# Mutational analysis of an antibody Fv against a PilZ domain protein

The target is a PilZ domain-containing protein from Acidobacteriota, possibly a single domain of it.

Target sequence: MRSGSQKKRFHRRYPTTGRFSGSQLPLHPSQPKSRAIEGKVRDISDGGFCVIAPHAPETSGLLQGRLLFPRMPAQIPTLVQVRWVEHAPSGPNYRIGLQYVI

The site combines β-strands with neighbouring loops. The binder is an antibody Fv with heavy (HC) and light (LC) chains, each numbered sequentially; residues without a chain label belong to the target.

Starting design: VH: QVQLVQSGAEVKKPGSSVKVSCKASGYTFTDAYMSWVRQAPGQGLEYLGYIDPRVGTITYNDKFKGRVTITADKSTSTAYMELSSLRSEDTAVYYCARLVWTNDGEDDFVWGQGTMVTVSS VL: DVVMTQSPLSLPVTLGQPASISCRSSQSLLDSYDNYQLYWFQQRPGQSPRRLIYKASNRASGVPDRFSGSGSGTDFTLKISRVEAEDVGVYYCMQAAHPPYTFGQGTKLEIK

Predicted structure:
Amino acid sequence: MRSGSQKKRFHRRYPTTGRFSGSQLPLHPSQPKSRAIEGKVRDISDGGFCVIAPHAPETSGLLQGRLLFPRMPAQIPTLVQVRWVEHAPSGPNYRIGLQYVI
Amino acid sequence: QVQLVQSGAEVKKPGSSVKVSCKASGYTFTDAYMSWVRQAPGQGLEYLGYIDPRVGTITYNDKFKGRVTITADKSTSTAYMELSSLRSEDTAVYYCARLVWTNDGEDDFVWGQGTMVTVSS
Amino acid sequence: DVVMTQSPLSLPVTLGQPASISCRSSQSLLDSYDNYQLYWFQQRPGQSPRRLIYKASNRASGVPDRFSGSGSGTDFTLKISRVEAEDVGVYYCMQAAHPPYTFGQGTKLEIK
């Protein structure tokens, strides 16, 4: 029943053991690609995913990369926008929020 | 080959400032963090902080947060550490160290040659 | 701050004998990626420190296999299976799990 109030649910997040490897796209075509951002995928949803990595991407940048999961034989190409970056609770790592562009 | 070449030794008076440089070569400067560590004569190592030169983020040891400034100049591949309001207990060798942290591979640590800073009246 | 306690602080050893250095932290060194952020460095007299062990138990490239690291949680050990003359120096553990990153006091290894 919809009783006249509306609730907005954001995407559900699922823990995972997947990995992400991606490079930030350069602002100019003549610039070399930045160092790859490689890390463990902490959770994933149909809107994006969170990665723990030792190096941070530029805020609001685009990353082109691949998702890898232990039981999948193929890599999943992905284009994502960096939505947020914060220090991980411990270690020299970042938590990076990524949103699918497609 | 990765090299970190630091500026030369300095003698300073109490209350002044010192700025130590660390010029990096042999790798892409923005691909690694640059840390600063000091060692007082006959004493152990003490961490000052680090900079991620790609995005400009810095983490300081709070003990020094009001007195230490860490910067990087990407165009010259050079990191800097400035310590203000110097005291005699700041007499030490100051090291830069290139740190590459990885999640699943080998972490890599390369140290500069050190810069002796002497604070005396 | 995480306190790193090394023992012994002075370690005289006969050539060819084993050596063992303990490092204890006041907090767990397990990081958000499930690595132990514990490192060992060697500083020979008059030189900059050099890496030996990363992530508690992994030998860095170029380090002889007589060096090994072990431990978990808060208790870590560096072992040298057969001490050689070139091993003289001061050994430091460092934690990188909790800012500010901190070092142990150092262990001076000498040949007696």

All structures and effects on binding are computed estimates, with no experimental test behind them. Each candidate is made from and compared with the parent, the best design so far.

## 1. LC S32D and LC D34W

Combining LC S32D and LC D34W gives a predicted loss. In the parent's CDR-L1, LC Ser32 hydrogen-bonds to Ser90 and LC Asp34 forms a salt bridge with Lys40. Tryptophan cannot supply that charge pair, but the candidate has no reliable pose, so the cause is uncertain. The parent stays.

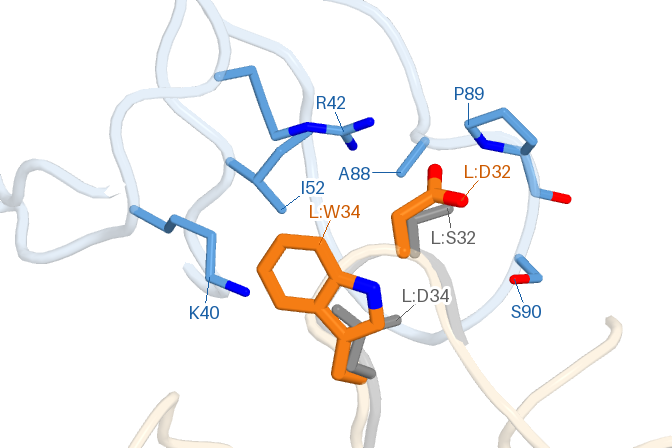
LC S32D and LC D34W are overlaid on the parent's pose near Lys40 and Ser90, with old side chains gray, new ones orange and target residues blue. Throughout, dashed lines are the polar contacts of just the one model drawn; some don't hold up in repeat predictions, and the text doesn't count them.

## 2. HC W101F and LC P99L

With HC W101F and LC P99L, the modelled interface improves greatly. In CDR-H3, HC Phe101 keeps tryptophan's backbone hydrogen bond to His55 and its contact with Pro92, and also rests against Pro54. In CDR-L3, LC Leu99 grazes Pro89 and Gly91, where proline had no stable contact. The smaller aromatic ring may fit better between the target's prolines, although neither mutation is tested alone. Both are carried forward.

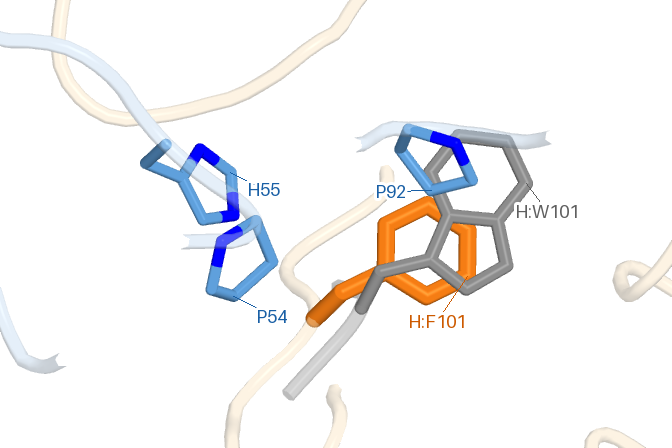
HC W101F is shown with Pro54, His55 and Pro92.

## 3. HC D104N

HC D104N yields a predicted gain and enters the parent. HC Asp104 in CDR-H3 forms a salt bridge with Arg19, whereas the neutral asparagine only brushes that residue. These contacts do not explain the gain.

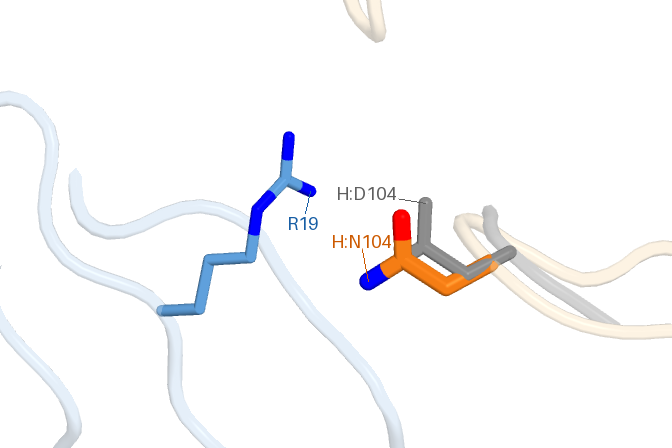
HC D104N is shown beside Arg19.

## 4. LC S32E

LC S32E causes a large predicted loss and is discarded. In the current parent, LC Ser32 lightly contacts Lys40, Ile52 and Asn93. Glutamate makes a backbone hydrogen bond to Lys40, but the salt bridge between LC Asp34 and Lys40 disappears. A longer, charged side chain may unsettle this already acidic loop.

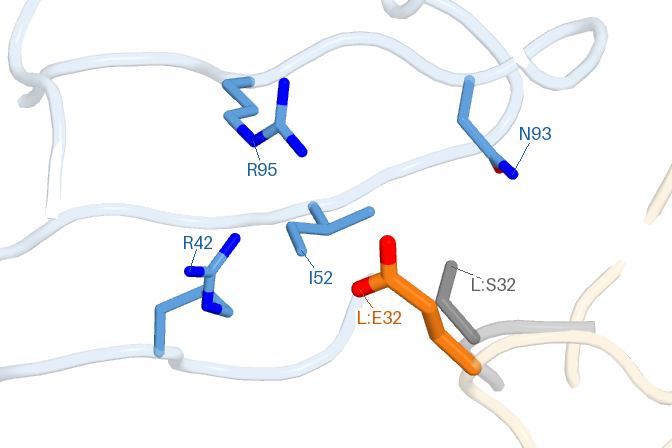
LC S32E is shown among Arg42, Ile52, Asn93 and Arg95.

## 5. HC Y50P

With HC Y50P, the modelled interface deteriorates sharply. HC Tyr50 in CDR-H2 hydrogen-bonds to His87, while the proline candidate cannot be placed with confidence. Proline restricts the backbone and lacks an amide hydrogen, so it may distort the local fold. Tyrosine is retained.

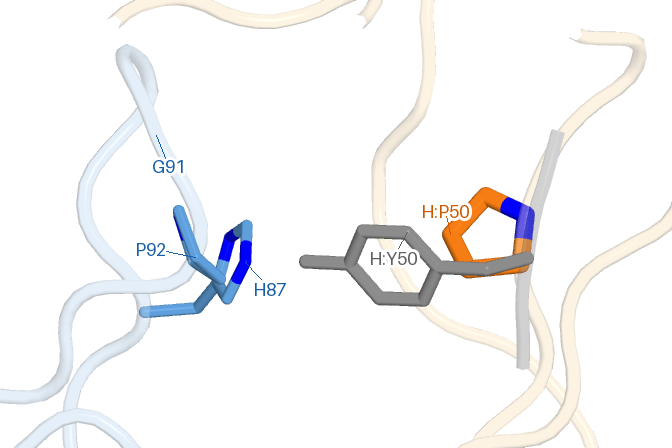
HC Y50P is overlaid on the parent's pose near His87, Gly91 and Pro92.

## 6. HC N103I and LC Y33F

Together, HC N103I and LC Y33F produce a predicted gain. HC Asn103 hydrogen-bonds to the Glu38 backbone; isoleucine instead lies against Glu38, Gly39 and Pro54. LC Phe33 gives up tyrosine's hydrogen bonds to the Ala53 backbone and Asn93, keeps its packing against Ile52, Ala53, Pro54 and Asn93, and adds Lys40. This patch appears to suit nonpolar side chains, though the two contributions cannot be separated. The candidate becomes the parent.

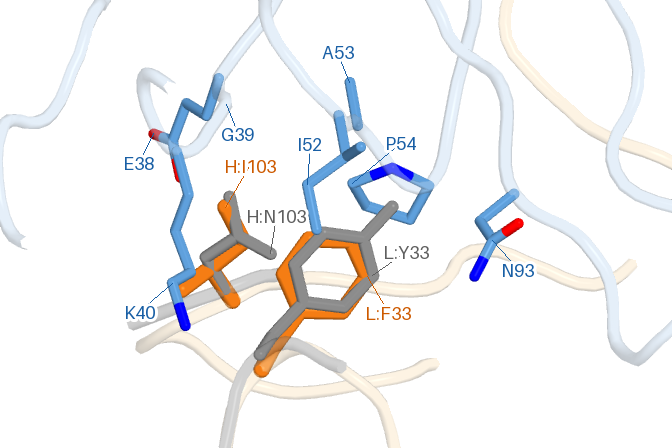
LC Y33F and HC N103I are shown with Glu38 to Lys40, Ile52 to Pro54, and Asn93.

## 7. HC D31W and HC T102M

HC D31W with HC T102M brings a large predicted loss, and neither is kept. In the parent, HC Asp31 of CDR-H1 sits against Ser34 and Arg35 and hydrogen-bonds to the Arg35 backbone, while HC Thr102 skims Pro54. The larger replacements may crowd the interface, but there is no dependable pose to confirm this.

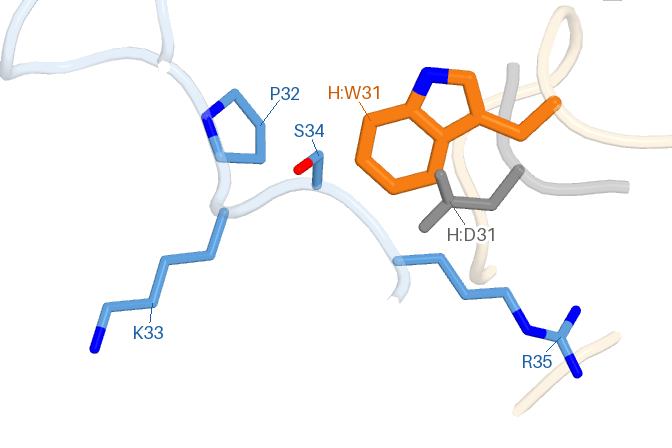
HC D31W is shown with Pro32, Lys33, Ser34 and Arg35.

## 8. HC D31T and HC V100I

Under HC D31T and HC V100I, the modelled interface deteriorates greatly. HC Thr31 still meets Arg35 but loses Ser34 and the hydrogen bond. HC Ile100 packs against Arg35, where valine has only marginal contact with Arg35 and His55. Removing an acid near this arginine may outweigh the added packing. The parent is unchanged.

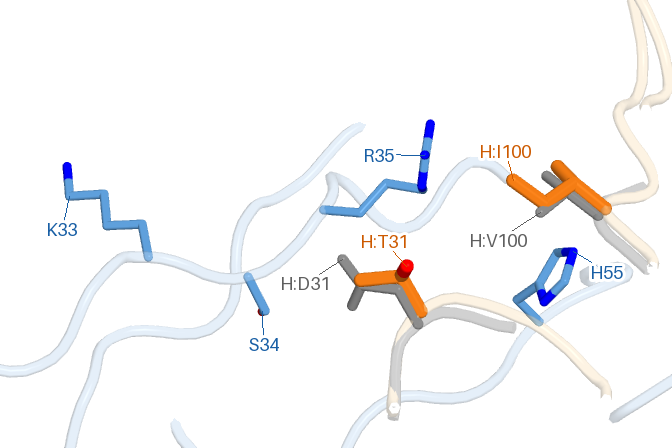
HC D31T and HC V100I are shown near Ser34, Arg35 and His55.

## 9. HC D31G and HC T57R

Pairing HC D31G with HC T57R results in a predicted loss. HC Gly31 makes only a backbone hydrogen bond to Arg35. In CDR-H2, HC Arg57 trades threonine's hydrogen bond to Tyr94 for bonds to His87 and the Gly91 and Pro92 backbones, and lies against His87 and Tyr94. HC Val100 gains packing with Arg35 and LC Leu99 with Ser90, but HC Tyr50 loses its bond to His87. The new contacts apparently do not offset the costs, and both mutations are dropped.

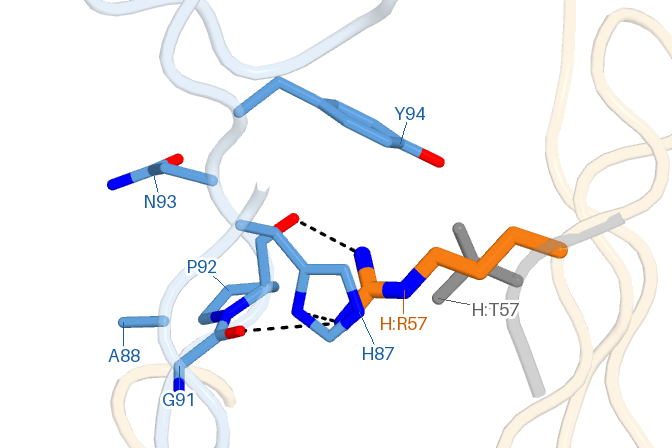
HC T57R is shown with His87, Gly91, Pro92 and Tyr94.

## 10. HC D31N and HC R54Q

HC D31N and HC R54Q lead to a predicted loss and are set aside. HC Asn31 preserves aspartate's contacts and adds a backbone hydrogen bond to Arg35. In CDR-H2, HC Gln54 stays against Pro57 and Glu58 but lacks arginine's bond to the Ala56 backbone. Each mutation also removes a charge complementary to its neighbour, Arg35 or Glu58, which may contribute.

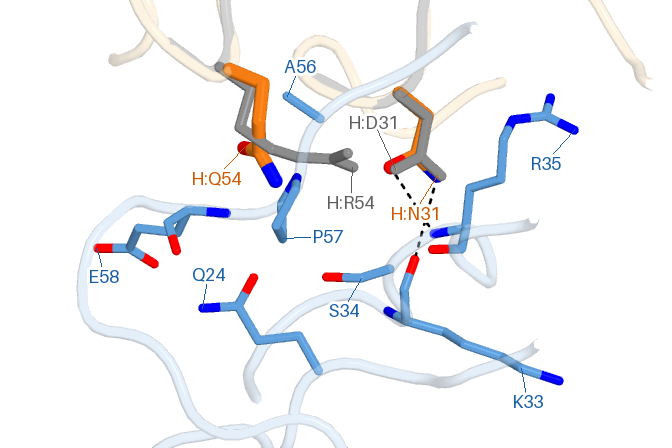
HC R54Q and HC D31N are shown with Ser34, Arg35, Ala56, Pro57 and Glu58.

## 11. HC T57V and HC N104H

HC T57V with HC N104H leaves predicted binding essentially unchanged, so the parent stays. HC Val57 keeps the His87 contact but has no hydroxyl to bond with Tyr94. HC His104 packs against and hydrogen-bonds to Arg19, which asparagine hardly reaches. The effects may cancel, or both may be small.

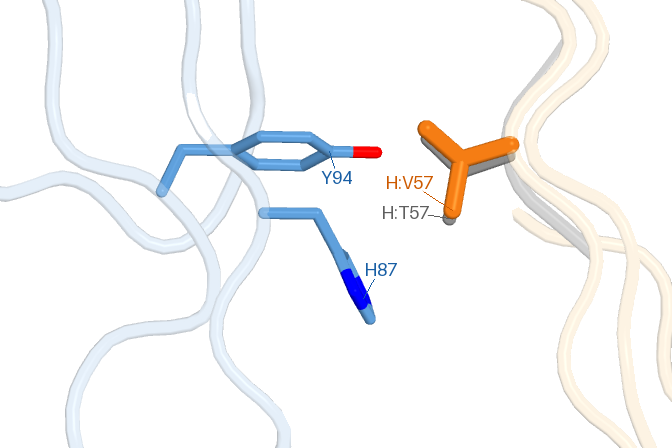
HC T57V is shown beside His87 and Tyr94.

## 12. HC Y33L and HC Y50L

When HC Y33L and HC Y50L are combined, the modelled interface deteriorates. In CDR-H1, HC Leu33 keeps His55 but loses Pro92 and the hydrogen bond to the Pro54 backbone. HC Leu50 loses both His87 and Pro92. Elsewhere, LC Leu99 reaches Pro92, while HC Thr28 loses its bond to the Lys33 backbone. Leucine lacks tyrosine's reach and hydroxyl, which plausibly matters at one or both positions. The tyrosines remain.

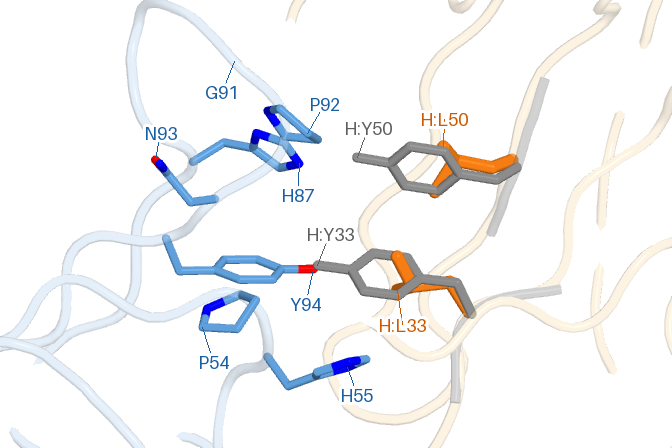
HC Y33L and HC Y50L are shown with Pro54, His55, His87 and Pro92.

## 13. HC D31T and LC S32D

HC D31T plus LC S32D gives a large predicted loss and is not retained. HC Thr31 again keeps only its packing against Arg35. LC Asp32 preserves serine's backbone hydrogen bond to Lys40, adding contact with Ile52 and a bond to Asn93. Both mutations appear in earlier unfavourable pairs, so either could be responsible.

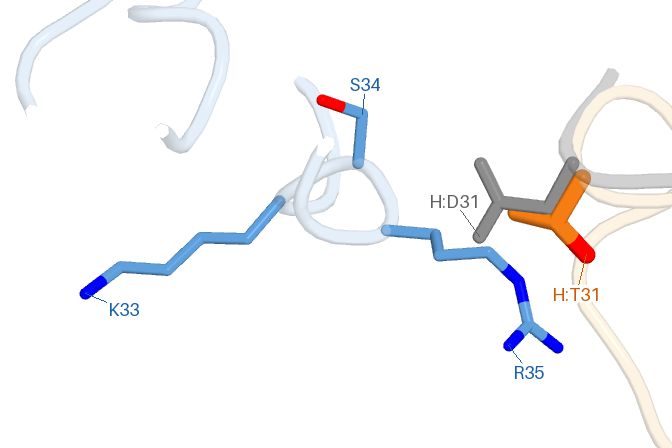
HC D31T is shown with Lys33, Ser34 and Arg35.

## 14. HC R98W and LC Y101W

With HC R98W and LC Y101W, the modelled interface holds about level. HC Trp98 removes a positive charge near Arg35 but makes no lasting contact itself, and HC Val100 gains packing against that arginine. In CDR-L3, LC Trp101 rests on Pro92 as tyrosine does. Relieving the apparent repulsion brings no net benefit in this pair, and the parent stands.

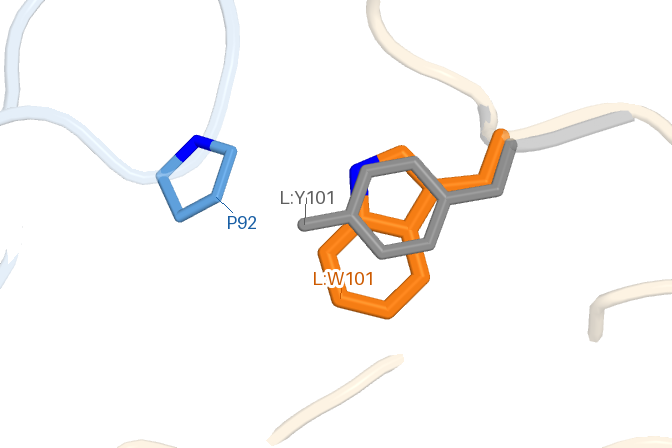
LC Y101W is shown beside Pro92.

## 15. HC N104D

HC N104D has no appreciable predicted effect, and asparagine stays. Aspartate restores the salt bridge to Arg19 in place of a glancing contact, and HC Ile103 also reaches Arg19. This reverses candidate 3 without the corresponding loss, so the preference may depend on context, which now includes HC Ile103 and LC Phe33.

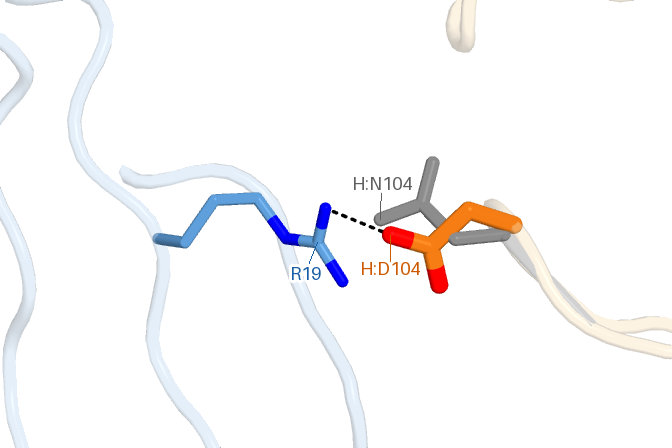
HC N104D is shown beside Arg19.

## 16. HC Y50S and LC L99V

HC Y50S and LC L99V together are roughly neutral in the model and are not adopted. HC Ser50 loses tyrosine's contacts with His87 and Pro92. LC Val99 only grazes Pro89 and Gly91, whereas leucine packs against Gly91. This tolerance suggests that candidate 5 suffers from proline itself, and that HC Y33L may be the costlier mutation in candidate 12.

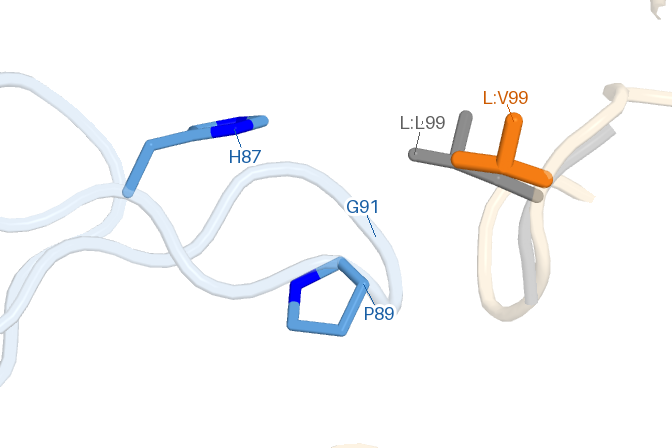
LC L99V is shown with His87, Pro89 and Gly91.

## 17. HC R54L

HC R54L produces a predicted loss, so arginine is kept. Leucine maintains contact with Pro57 and Glu58 but cannot hydrogen-bond to the Ala56 backbone. CDR-H1 also loosens: HC Thr28 loses its bond to Lys33, and HC Asp31 loses its Ser34 contact and its bond to Arg35. As candidate 10 also suggests, packing alone seems insufficient here.

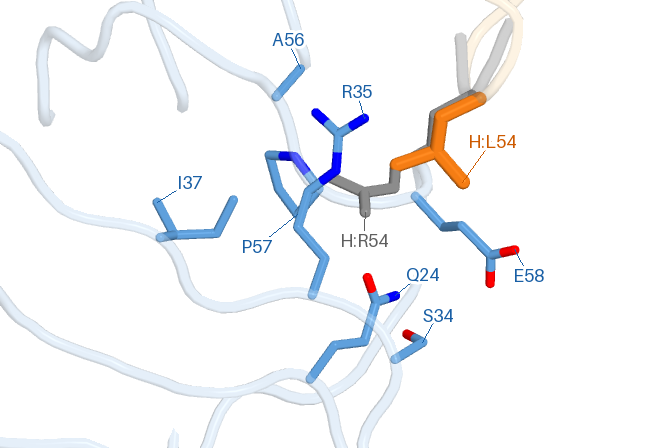
HC R54L is shown with Ser34, Arg35, Ala56, Pro57 and Glu58.

## Final design and target preferences

Candidate 6 is the best overall, with a confidently modelled interface and a large predicted gain over the start. It carries HC W101F, HC N103I, HC D104N, LC Y33F and LC P99L.

Final design: VH: QVQLVQSGAEVKKPGSSVKVSCKASGYTFTDAYMSWVRQAPGQGLEYLGYIDPRVGTITYNDKFKGRVTITADKSTSTAYMELSSLRSEDTAVYYCARLVFTINGEDDFVWGQGTMVTVSS VL: DVVMTQSPLSLPVTLGQPASISCRSSQSLLDSFDNYQLYWFQQRPGQSPRRLIYKASNRASGVPDRFSGSGSGTDFTLKISRVEAEDVGVYYCMQAAHLPYTFGQGTKLEIK

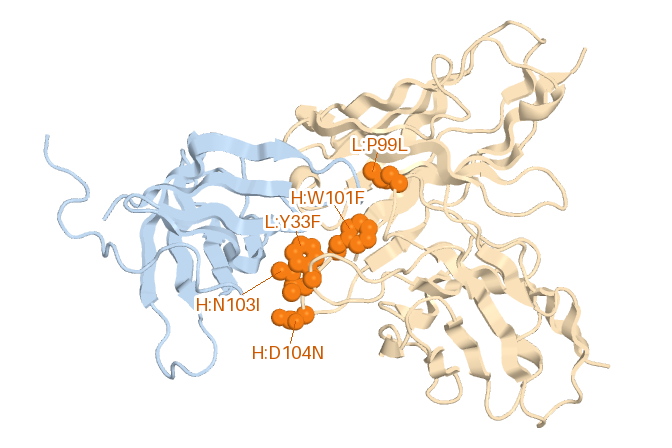
The final complex is shown with the target pale blue, the binder pale orange and side chains that differ from the start as orange spheres.

The predictions favour a nonpolar centre: HC Phe101 against Pro92, HC Ile103 against Gly39 and Pro54, LC Phe33 over Ile52 to Pro54, and LC Leu99 beside Gly91. These residues arrive in pairs, so their individual shares are unknown. Around them, the models prefer side chains that hydrogen-bond to the target backbone: HC Arg54 to Ala56 and, on evidence from paired mutations only, HC Asp31 to Arg35 and HC Tyr33 to Pro54. A small, neutral serine suits LC position 32, while HC position 104 appears to accept several polar residues, with no advantage from a salt bridge.

The predictions argue against an acid at LC position 32, proline at HC position 50, and giving up the side chains of HC Asp31, HC Tyr33 or HC Arg54. Extra polar contacts do not by themselves ensure a predicted gain against this target.